Q: The target is Dps, a DNA-binding ferritin-like protein from an uncultured Caudovirales phage: MVTFTASIEQKADPVMDYVICLLNSVTTAHILHLSSRSYSQHKALEAFYTEIGDHVDDFVEAFQGKYGLLTKYPATADLFAEQDPIAYLEYLKTEVTTLRRADGFPQDSELQNITDEIMQLIDSTLYKLKFLA

The starting minibinder is: QNDENLTDAEAKRLKFDAYRASARGEDPATVRRMVRRAIRAFERLRNPAFEGHIRRLRYLLRALQ

Modelled complex:
């Protein structure tokens, strides 16, 4: 009973979760940047939210080119009220590593490569936040 | 409903803590227990708006097998 539309919607559940958590990270990291009392963390968070959106766009546009449009974006953001940027990025890291392997998440190499770039950005940002004064 | 002290914020905190523990490479058995506790907390709230939280926690639980 699977149609083309139903197949796209089934693949979209973990993909939508992934895209939404990454889009929310733009705003969350921006807020953490503005509320930071550490200049080095302020700059690291700025680099993060400036770059992550481009990776999300790359992923979504490539995904939609292969599988069709994502739909049913939520009308509101469920932003996480975390005050510690290291804690937030640790949380986000688990979201990405979990969702990229979830049933229904695409395993196409070019989409997984974009996710590798997102992981590299998260990890390099965690390095800057943890070790640079 | 069933736990007067349980709130939306407490369930979200349990999820957050489990996710951080996973990112830090804490023992998988410990992380699985934290994930299951978070799932139970959301299920007790009986709020359909939180099905996305439960779904993502279940993805993590499967990844920890």
């Amino acid at each position: 009973m699977v149609t083309f539309t139903a197949s796209i919607e089934q693949k979209a559940d973990p993909v939508m979760d992934y895209v939404i958590c990454l889009l929310n990270s733009v705003t969350t990291a921006h807020i953490l940047h503005l509320s930071s009392r550490s200049y080095s963390q302020h700059k690291a968070l700025e680099a993060f939210y400036t770059e992550i959106g481009d990776h999300v766009d790359d992923f979504v546009e490539a995904f939609q080119g292969k599988y069709g449009l994502l739909t049913k974006y939520p009308a509101t953001a469920d932003l996480f009220a975390e005050q510690d940027p290291i804690a937030y990025l640790e949380y986000l890291k688990t979201e990405v590593t979990t969702l990229r392997r979830a049933d229904g998440f695409p395993q196409d190499s070019e989409l997984q490569n974009i996710t590798d770039e997102i992981m590299q950005l998260i990890d390099s940002t965690l390095y800057k936040l943890k070790f640079l004064a | 409903q069933n736990d007067e002290n349980l709130t939306d914020a407490e369930a979200k905190r349990l999820k957050f803590d489990a996710y951080r523990a996973s990112a830090r490479g804490e023992d998988p058995a410990t992380v699985r227990r934290m994930v299951r506790r978070a799932i139970r907390a959301f299920e007790r709230l009986r709020n359909p708006a939180f099905e996305g939280h439960i779904r993502r926690l279940r993805y993590l639980l499967r990844a920890l097998q």

A: Every structure and outcome here is a computational prediction, and none comes from an assay.

Q: The binder's His53, in helix 3, hydrogen-bonds to the target's Asp78. What does His53→Arg do to complex formation?

A: Complex formation is predicted to be disfavoured, so the starting design remains the running best. Arg53 forms a salt bridge with Asp78, but the binder's Arg62 loses its own with the target's Asp103. The longer side chain may shift how the helix sits.

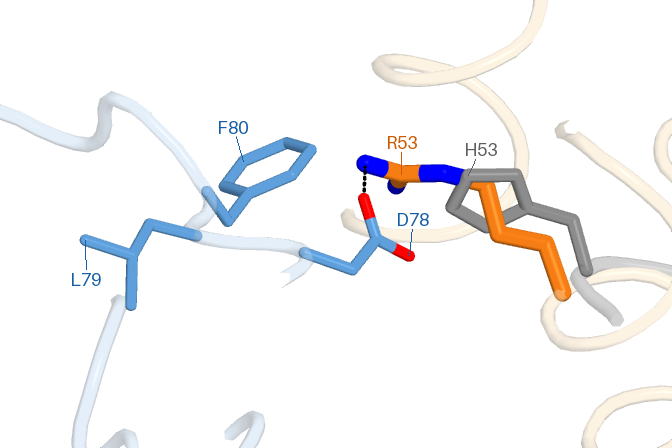
His53→Arg near the target's Asp78 and Phe80, with the old side chain gray, the new one orange and target residues blue. Throughout, dashed lines are the polar contacts of just the one model drawn; only those that persist from model to model count as bonds in the text.

Q: Further along helix 3, Tyr59 rests against the target's Pro14, Leu99 and Ala102. Can the Tyr59→Ala mutant out-bind the running best?

A: No, it is predicted to fall short. Ala59 only grazes the target's Thr98, and the binder's Arg62 again loses its salt bridge. A methyl group probably cannot cover the nonpolar patch that the ring does.

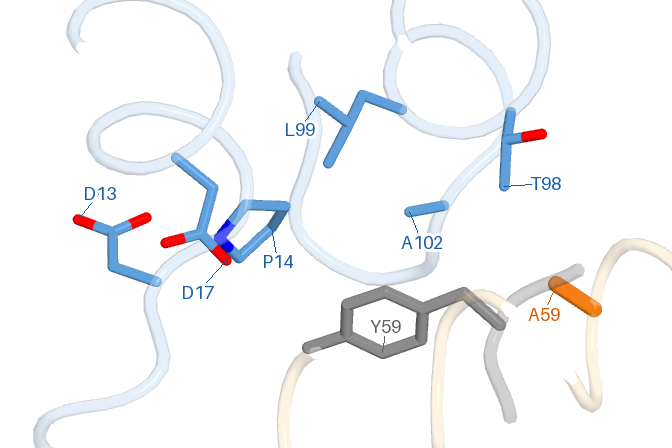
Tyr59→Ala beside the target's Pro14, Thr98, Leu99 and Ala102.

Q: In the binder's helix 1, Lys15 makes a salt bridge with the target's Glu95. Would Lys15→Phe outcompete the running best?

A: Yes, in the model it would, and it becomes the running best. Phe15 packs against the target's Tyr91. The binder's Arg56 now lies against Glu95, giving up its salt bridge to the target's Asp17 and its contact with Leu99. Burying aromatic surface is probably worth more here than an exposed ion pair.

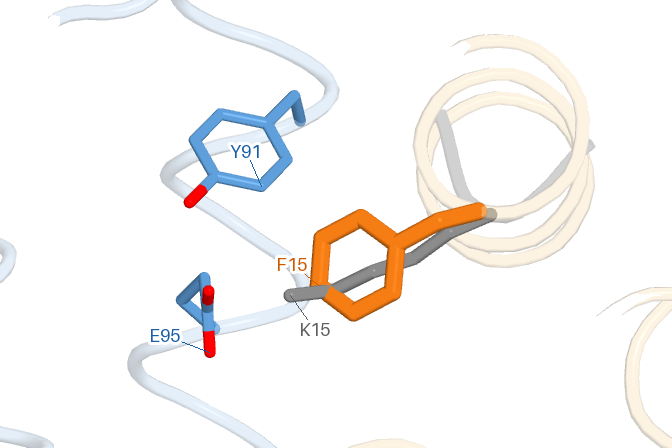
Lys15→Phe beside the target's Tyr91 and Glu95.

Q: The binder's Arg55 touches the target's Ala12 and pairs with Asp17, while its Leu60 leans on the target's Thr94. Is Arg55→Ile/Leu60→Ile a stronger binder or a weaker one?

A: A much weaker one, by prediction, and it is dropped. The binder docks differently, with Ile55 against the target's Gly104 and Pro106 and Ile60 making no lasting contact. Losing the charge pair may unmoor helix 3, but this mutant cannot separate the two mutations.

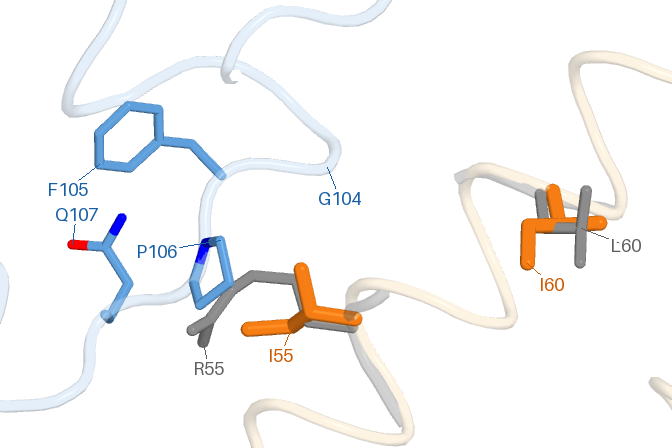
Arg55→Ile/Leu60→Ile near the target's Gly104 and Pro106, with the old binder laid onto the new pose.

Q: Does Leu60→Ile/Arg62→Lys cost us anything? In the running best, Leu60 touches the target's Thr94 and Arg62 pairs with its Asp103.

A: Yes, a great deal of predicted binding is lost. Lys62 keeps the salt bridge and Ile60 touches the target's Thr94 and Thr98, but the binder's His53 loses its hydrogen bond to Asp78. Helix 3 may sit less well, though either mutation could be responsible.

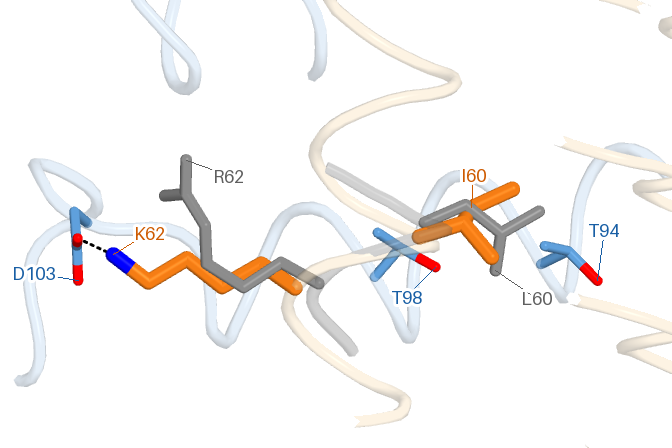
Leu60→Ile/Arg62→Lys beside the target's Thr94, Thr98 and Asp103.

Q: The binder's Arg13, in helix 1, has no stable contact with the target. Predict the effect of Arg13→Gln on complex formation.

A: It is predicted to leave complex formation about the same, so the running best stands. Gln13 hydrogen-bonds to the target's Gln83, but an exposed bond like this may gain little over bonding to water.

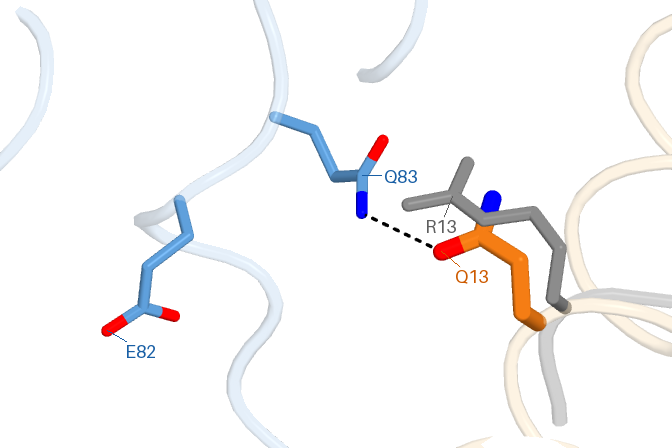
Arg13→Gln near the target's Glu82 and Gln83.

Q: Ala23, in the binder's helix 1, sits against the target's Glu90 and has a backbone hydrogen bond with Thr94. Can Ala23→His out-bind the running best?

A: No, the prediction is a tie, and alanine stays. His23 still touches Glu90, but the hydrogen bond goes, as does the contact between the binder's Leu60 and Thr94. The ring seems to be accommodated without net benefit.

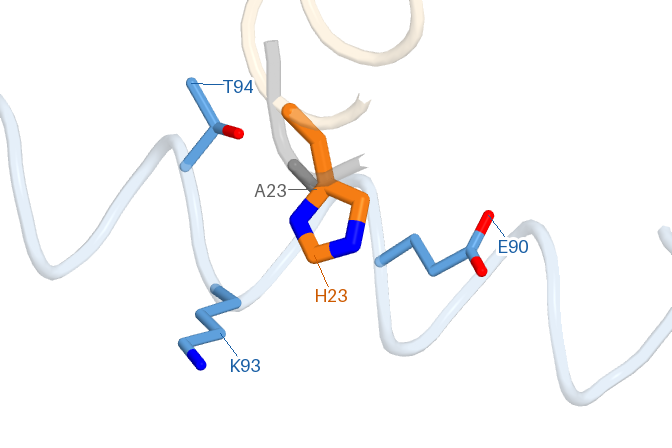
Ala23→His beside the target's Glu90, Lys93 and Thr94.

Q: Would Leu60→Ile alone, changing the binder residue that leans on the target's Thr94, outcompete the running best?

A: No, it is expected to lose by a wide margin. Ile60 touches both Thr94 and Thr98 of the target, and the binder's Tyr19 gains a hydrogen bond to Glu95, so the contacts don't explain the loss. Isoleucine branches next to the backbone and may suit the helix or its packing less well. This mutation could be enough to account for both double mutants that contain it.

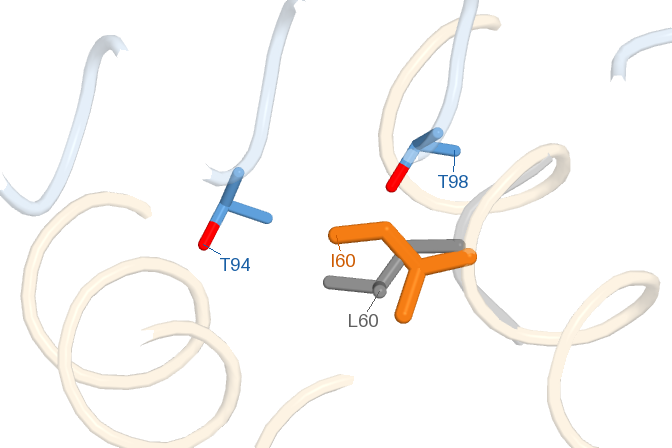
Leu60→Ile beside the target's Thr94 and Thr98.

Q: The binder's Lys12, in helix 1, forms a salt bridge with the target's Asp78. Which better describes the Lys12→Gln mutant, stronger or weaker?

A: Far weaker, as modelled, so lysine stays. Gln12 finds no steady partner. The positive charge probably anchors this end of the helix to the target's acidic loop, and a neutral amide offers nothing in its place.

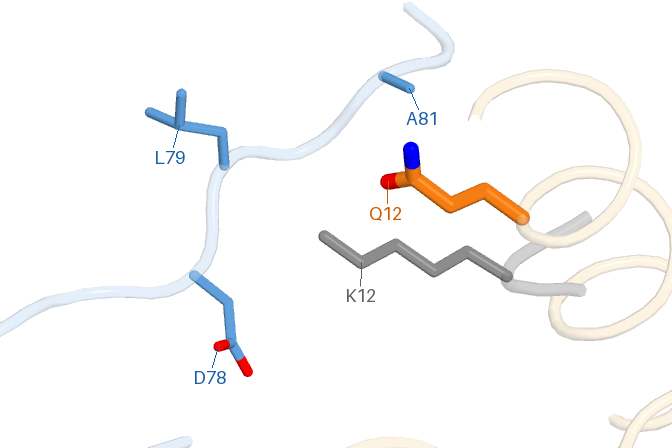
Lys12→Gln near the target's Asp78, Leu79 and Ala81.

Q: Arg56, in the binder's helix 3, lies against the target's Asp17 and Glu95 and forms a salt bridge with the latter. Does Arg56→Tyr cost any binding?

A: Yes, the predicted loss is large, and the mutant is set aside. It has no reliable docked position, so its contacts can't be read. A bulky neutral ring is presumably a poor substitute for a flexible cation between two carboxylates.

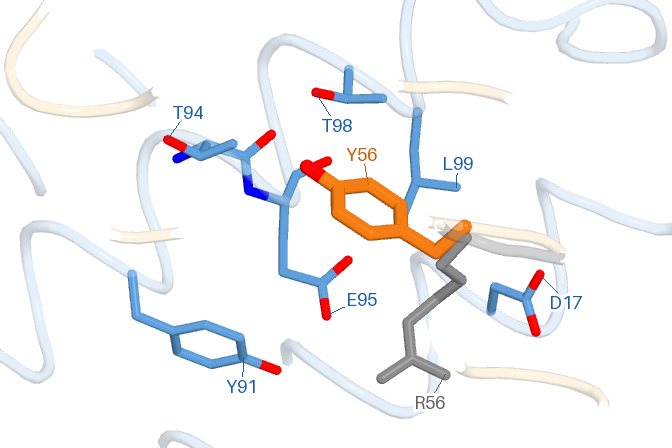
Arg56→Tyr near the target's Asp17 and Glu95, with the mutant laid onto the earlier design's pose.

Q: The binder's Tyr19 packs against the target's Tyr91, Thr94 and Glu95, with a backbone hydrogen bond to Thr94, and its Arg24 touches Glu90. How does Tyr19→Asn/Arg24→Glu affect complex formation?

A: It is predicted to be disfavoured, and neither mutation is kept. Asn19 retains the Tyr91 and Thr94 contacts but no longer reaches Glu95, while Glu24 still touches Glu90. The binder's Arg20 loses its salt bridge to Glu90, and its Arg56 no longer packs against Glu95. Charge repulsion at position 24, the smaller side chain at 19, or both could be the cause.

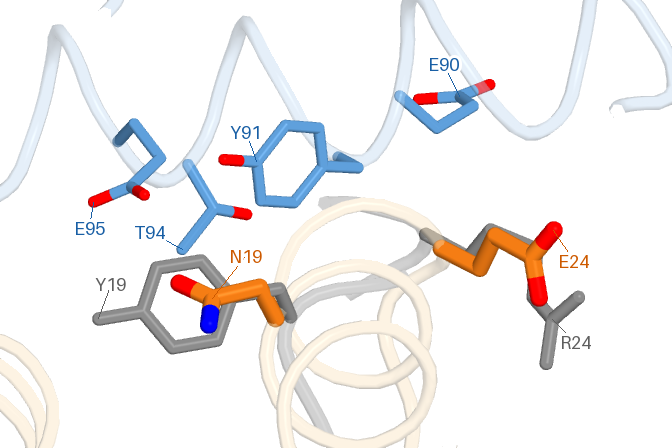
Tyr19→Asn/Arg24→Glu beside the target's Glu90, Tyr91, Thr94 and Glu95.

Q: Can Tyr19→His, at that same binder position against the target's Tyr91, Thr94 and Glu95, out-bind the running best?

A: Yes, it is predicted to, and it becomes the running best, alongside Phe15. His19 keeps the same partners and the backbone hydrogen bond, while the binder's Arg56 stops packing against Glu95. The contacts offer no clear reason for the gain. Perhaps a compact, polar ring fits better beside the carboxylate while still covering Tyr91.

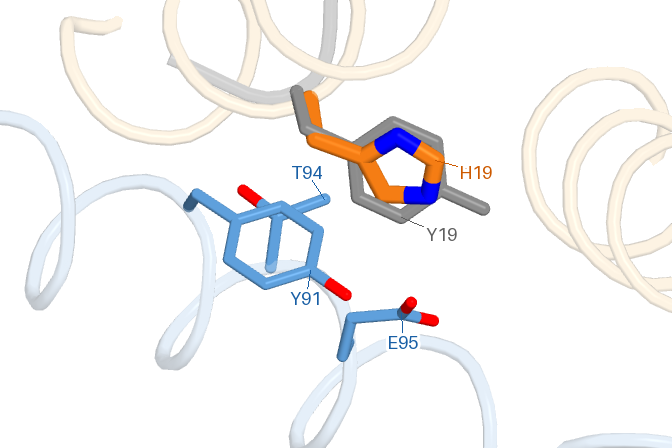
Tyr19→His beside the target's Tyr91, Thr94 and Glu95.

Q: With His19 in place, the binder's Ala23 still touches the target's Glu90 and hydrogen-bonds to Thr94. Would Ala23→His outcompete this running best?

A: Plausibly not; the predictions look evenly matched, and alanine stays. His23 keeps both contacts and adds the target's Lys93. However, the binder's Phe16, Arg24 and Arg55 lose their packing against the target's Glu82, Glu90 and Ala12, respectively, which may cancel any gain.

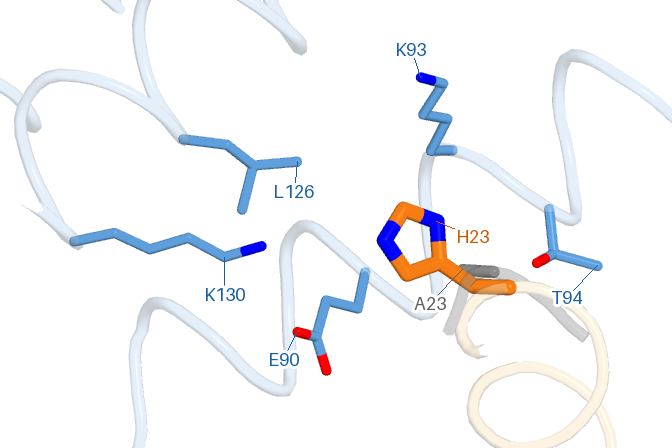
Ala23→His beside the target's Glu90, Lys93 and Thr94.

Q: The binder's Arg13 now pairs with the target's Glu82, and Gly52 in helix 3 has no regular partner. Is Arg13→Gln/Gly52→Ser stronger or weaker than the running best?

A: A stronger binder, by prediction, and both mutations are carried forward. Gln13 hydrogen-bonds to the target's Gln83, and Ser52 to its Asp17. Along helix 1, the binder's Lys12 gains packing against Asp78 and Phe15 against Phe80, while Phe16 trades Glu82 for Gln83. Serine may also steady the helix better than glycine. The earlier tie for Arg13→Gln hints that Ser52 matters, but that comparison involves a different background, so neither can take sole credit.

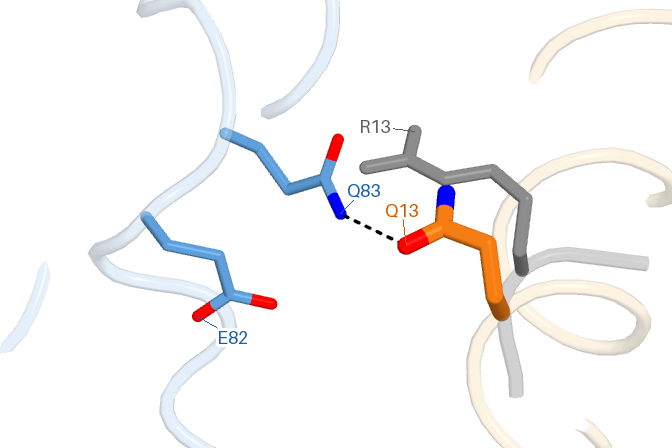
Arg13→Gln beside the target's Glu82 and Gln83.

Q: The binder's Phe16 nestles among the target's Phe80, Gln83, Ala87, Tyr88 and Tyr91. Does Phe16→Tyr cost us anything?

A: Yes, predicted binding falls sharply, so phenylalanine stays. Tyr16 retains only Phe80 and Tyr91, and the binder's Gln13 loses its hydrogen bond. The newly gained packing at Lys12 and Phe15 goes too. The largely nonpolar pocket probably has no room for a hydroxyl, which would push the ring and its neighbours out of place.

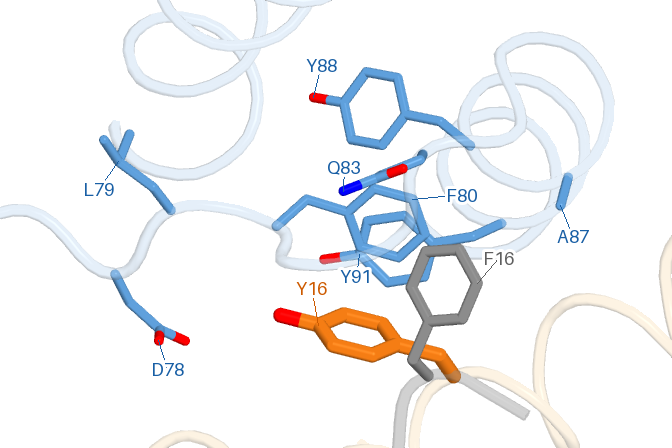
Phe16→Tyr among the target's Phe80, Gln83, Ala87, Tyr88 and Tyr91.

Q: The binder's Lys12 packs and pairs with the target's Asp78, while its Arg56 touches Asp17 and pairs with Glu95. Predict the effect of Lys12→Arg/Arg56→Asn on complex formation.

A: It is predicted to be disfavoured, and the running best stands. Arg12 preserves both interactions with Asp78. Asn56 makes only a hydrogen bond to Glu95, and the binder's Ser52 loses its bond to Asp17. The missing charge at 56 is the likelier cause, in keeping with the tyrosine mutant there, though Arg12 may contribute.

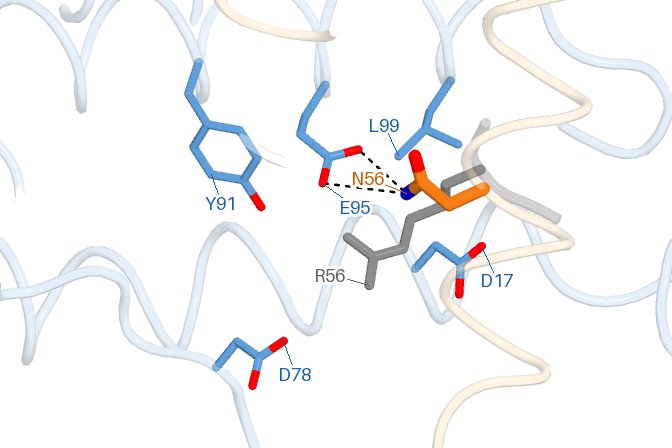
Arg56→Asn near the target's Asp17 and Glu95.

Q: Can Lys12→Ile, replacing the binder's salt-bridge partner for the target's Asp78, out-bind the running best?

A: No, it falls short in the prediction. Ile12 packs against the target's Asp78 and Phe80 but cannot form the salt bridge. Nonpolar contact seems to make up for only part of the lost charge.

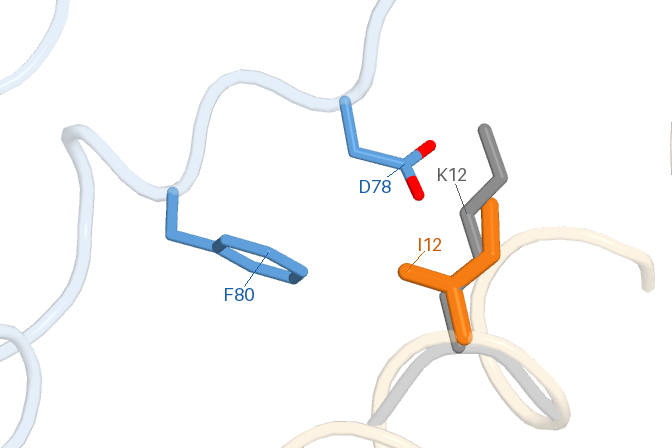
Lys12→Ile beside the target's Asp78 and Phe80.

Q: Glu51, in the binder's helix 3, just brushes the target's Lys11. Would Glu51→Lys outcompete the running best?

A: Plausibly not; they are predicted to be about level, and glutamate stays. Lys51 makes no persistent contact. The position probably lies too far out on the rim for its charge to matter.

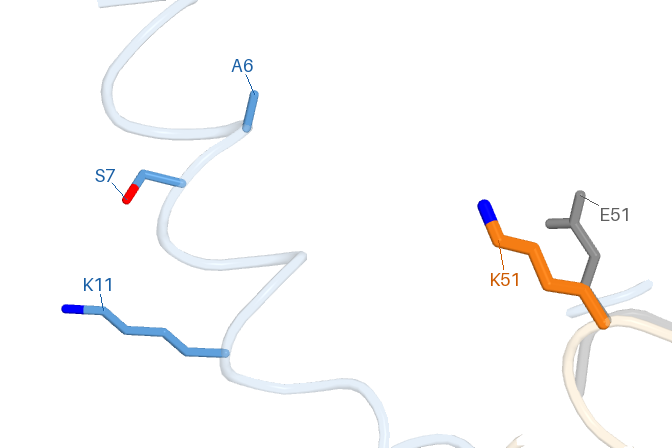
Glu51→Lys near the target's Ala6, Ser7 and Lys11.

Q: Which design comes out best overall?

A: The one carrying Arg13→Gln/Lys15→Phe/Tyr19→His/Gly52→Ser. It is predicted to bind far better than the starting design, with a confidently modelled interface.

Its sequence is: QNDENLTDAEAKQLFFDAHRASARGEDPATVRRMVRRAIRAFERLRNPAFESHIRRLRYLLRALQ

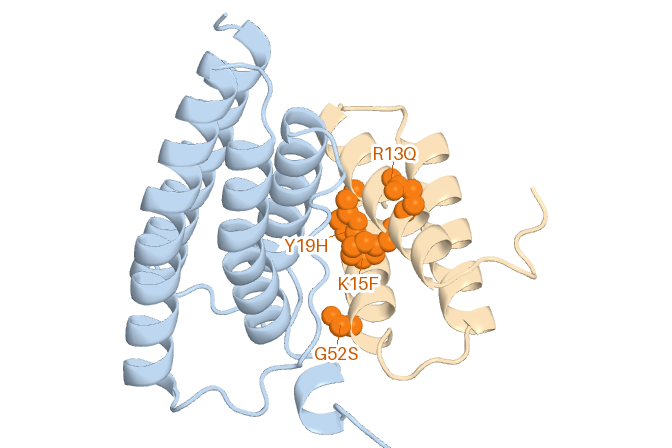
The final complex, with the target pale blue, the binder pale orange and the side chains that differ from the start as orange spheres.

Q: What does this target want from a binder?

A: The predictions favour a nonpolar centre bordered by positive charges. On the binder's helix 1, that means Phe16 in the pocket lined by the target's Phe80, Ala87, Tyr88 and Tyr91, with Phe15 beside it and the compact ring of His19 against Tyr91, Thr94 and Glu95. On helix 3, they favour a large side chain like Tyr59 over the target's Pro14, Leu99 and Ala102, and Leu60 against Thr94.

Around that centre, the binder's Lys12 pairs with the target's Asp78 and Arg56 with Glu95. Arg20 and Arg24 meet Glu90, and Arg55 meets Asp17, though none of these is changed in isolation. Neutral hydrogen bonds come from the binder's His53 to Asp78 and from Gln13 and Ser52, favoured together, to Gln83 and Asp17. Binder positions 23 and 51 tolerate the changes tried.

The predictions argue against a hydroxyl on the ring at 16, isoleucine at 60, alanine at 59, arginine at 53, and removing the positive charge at 12 or 56.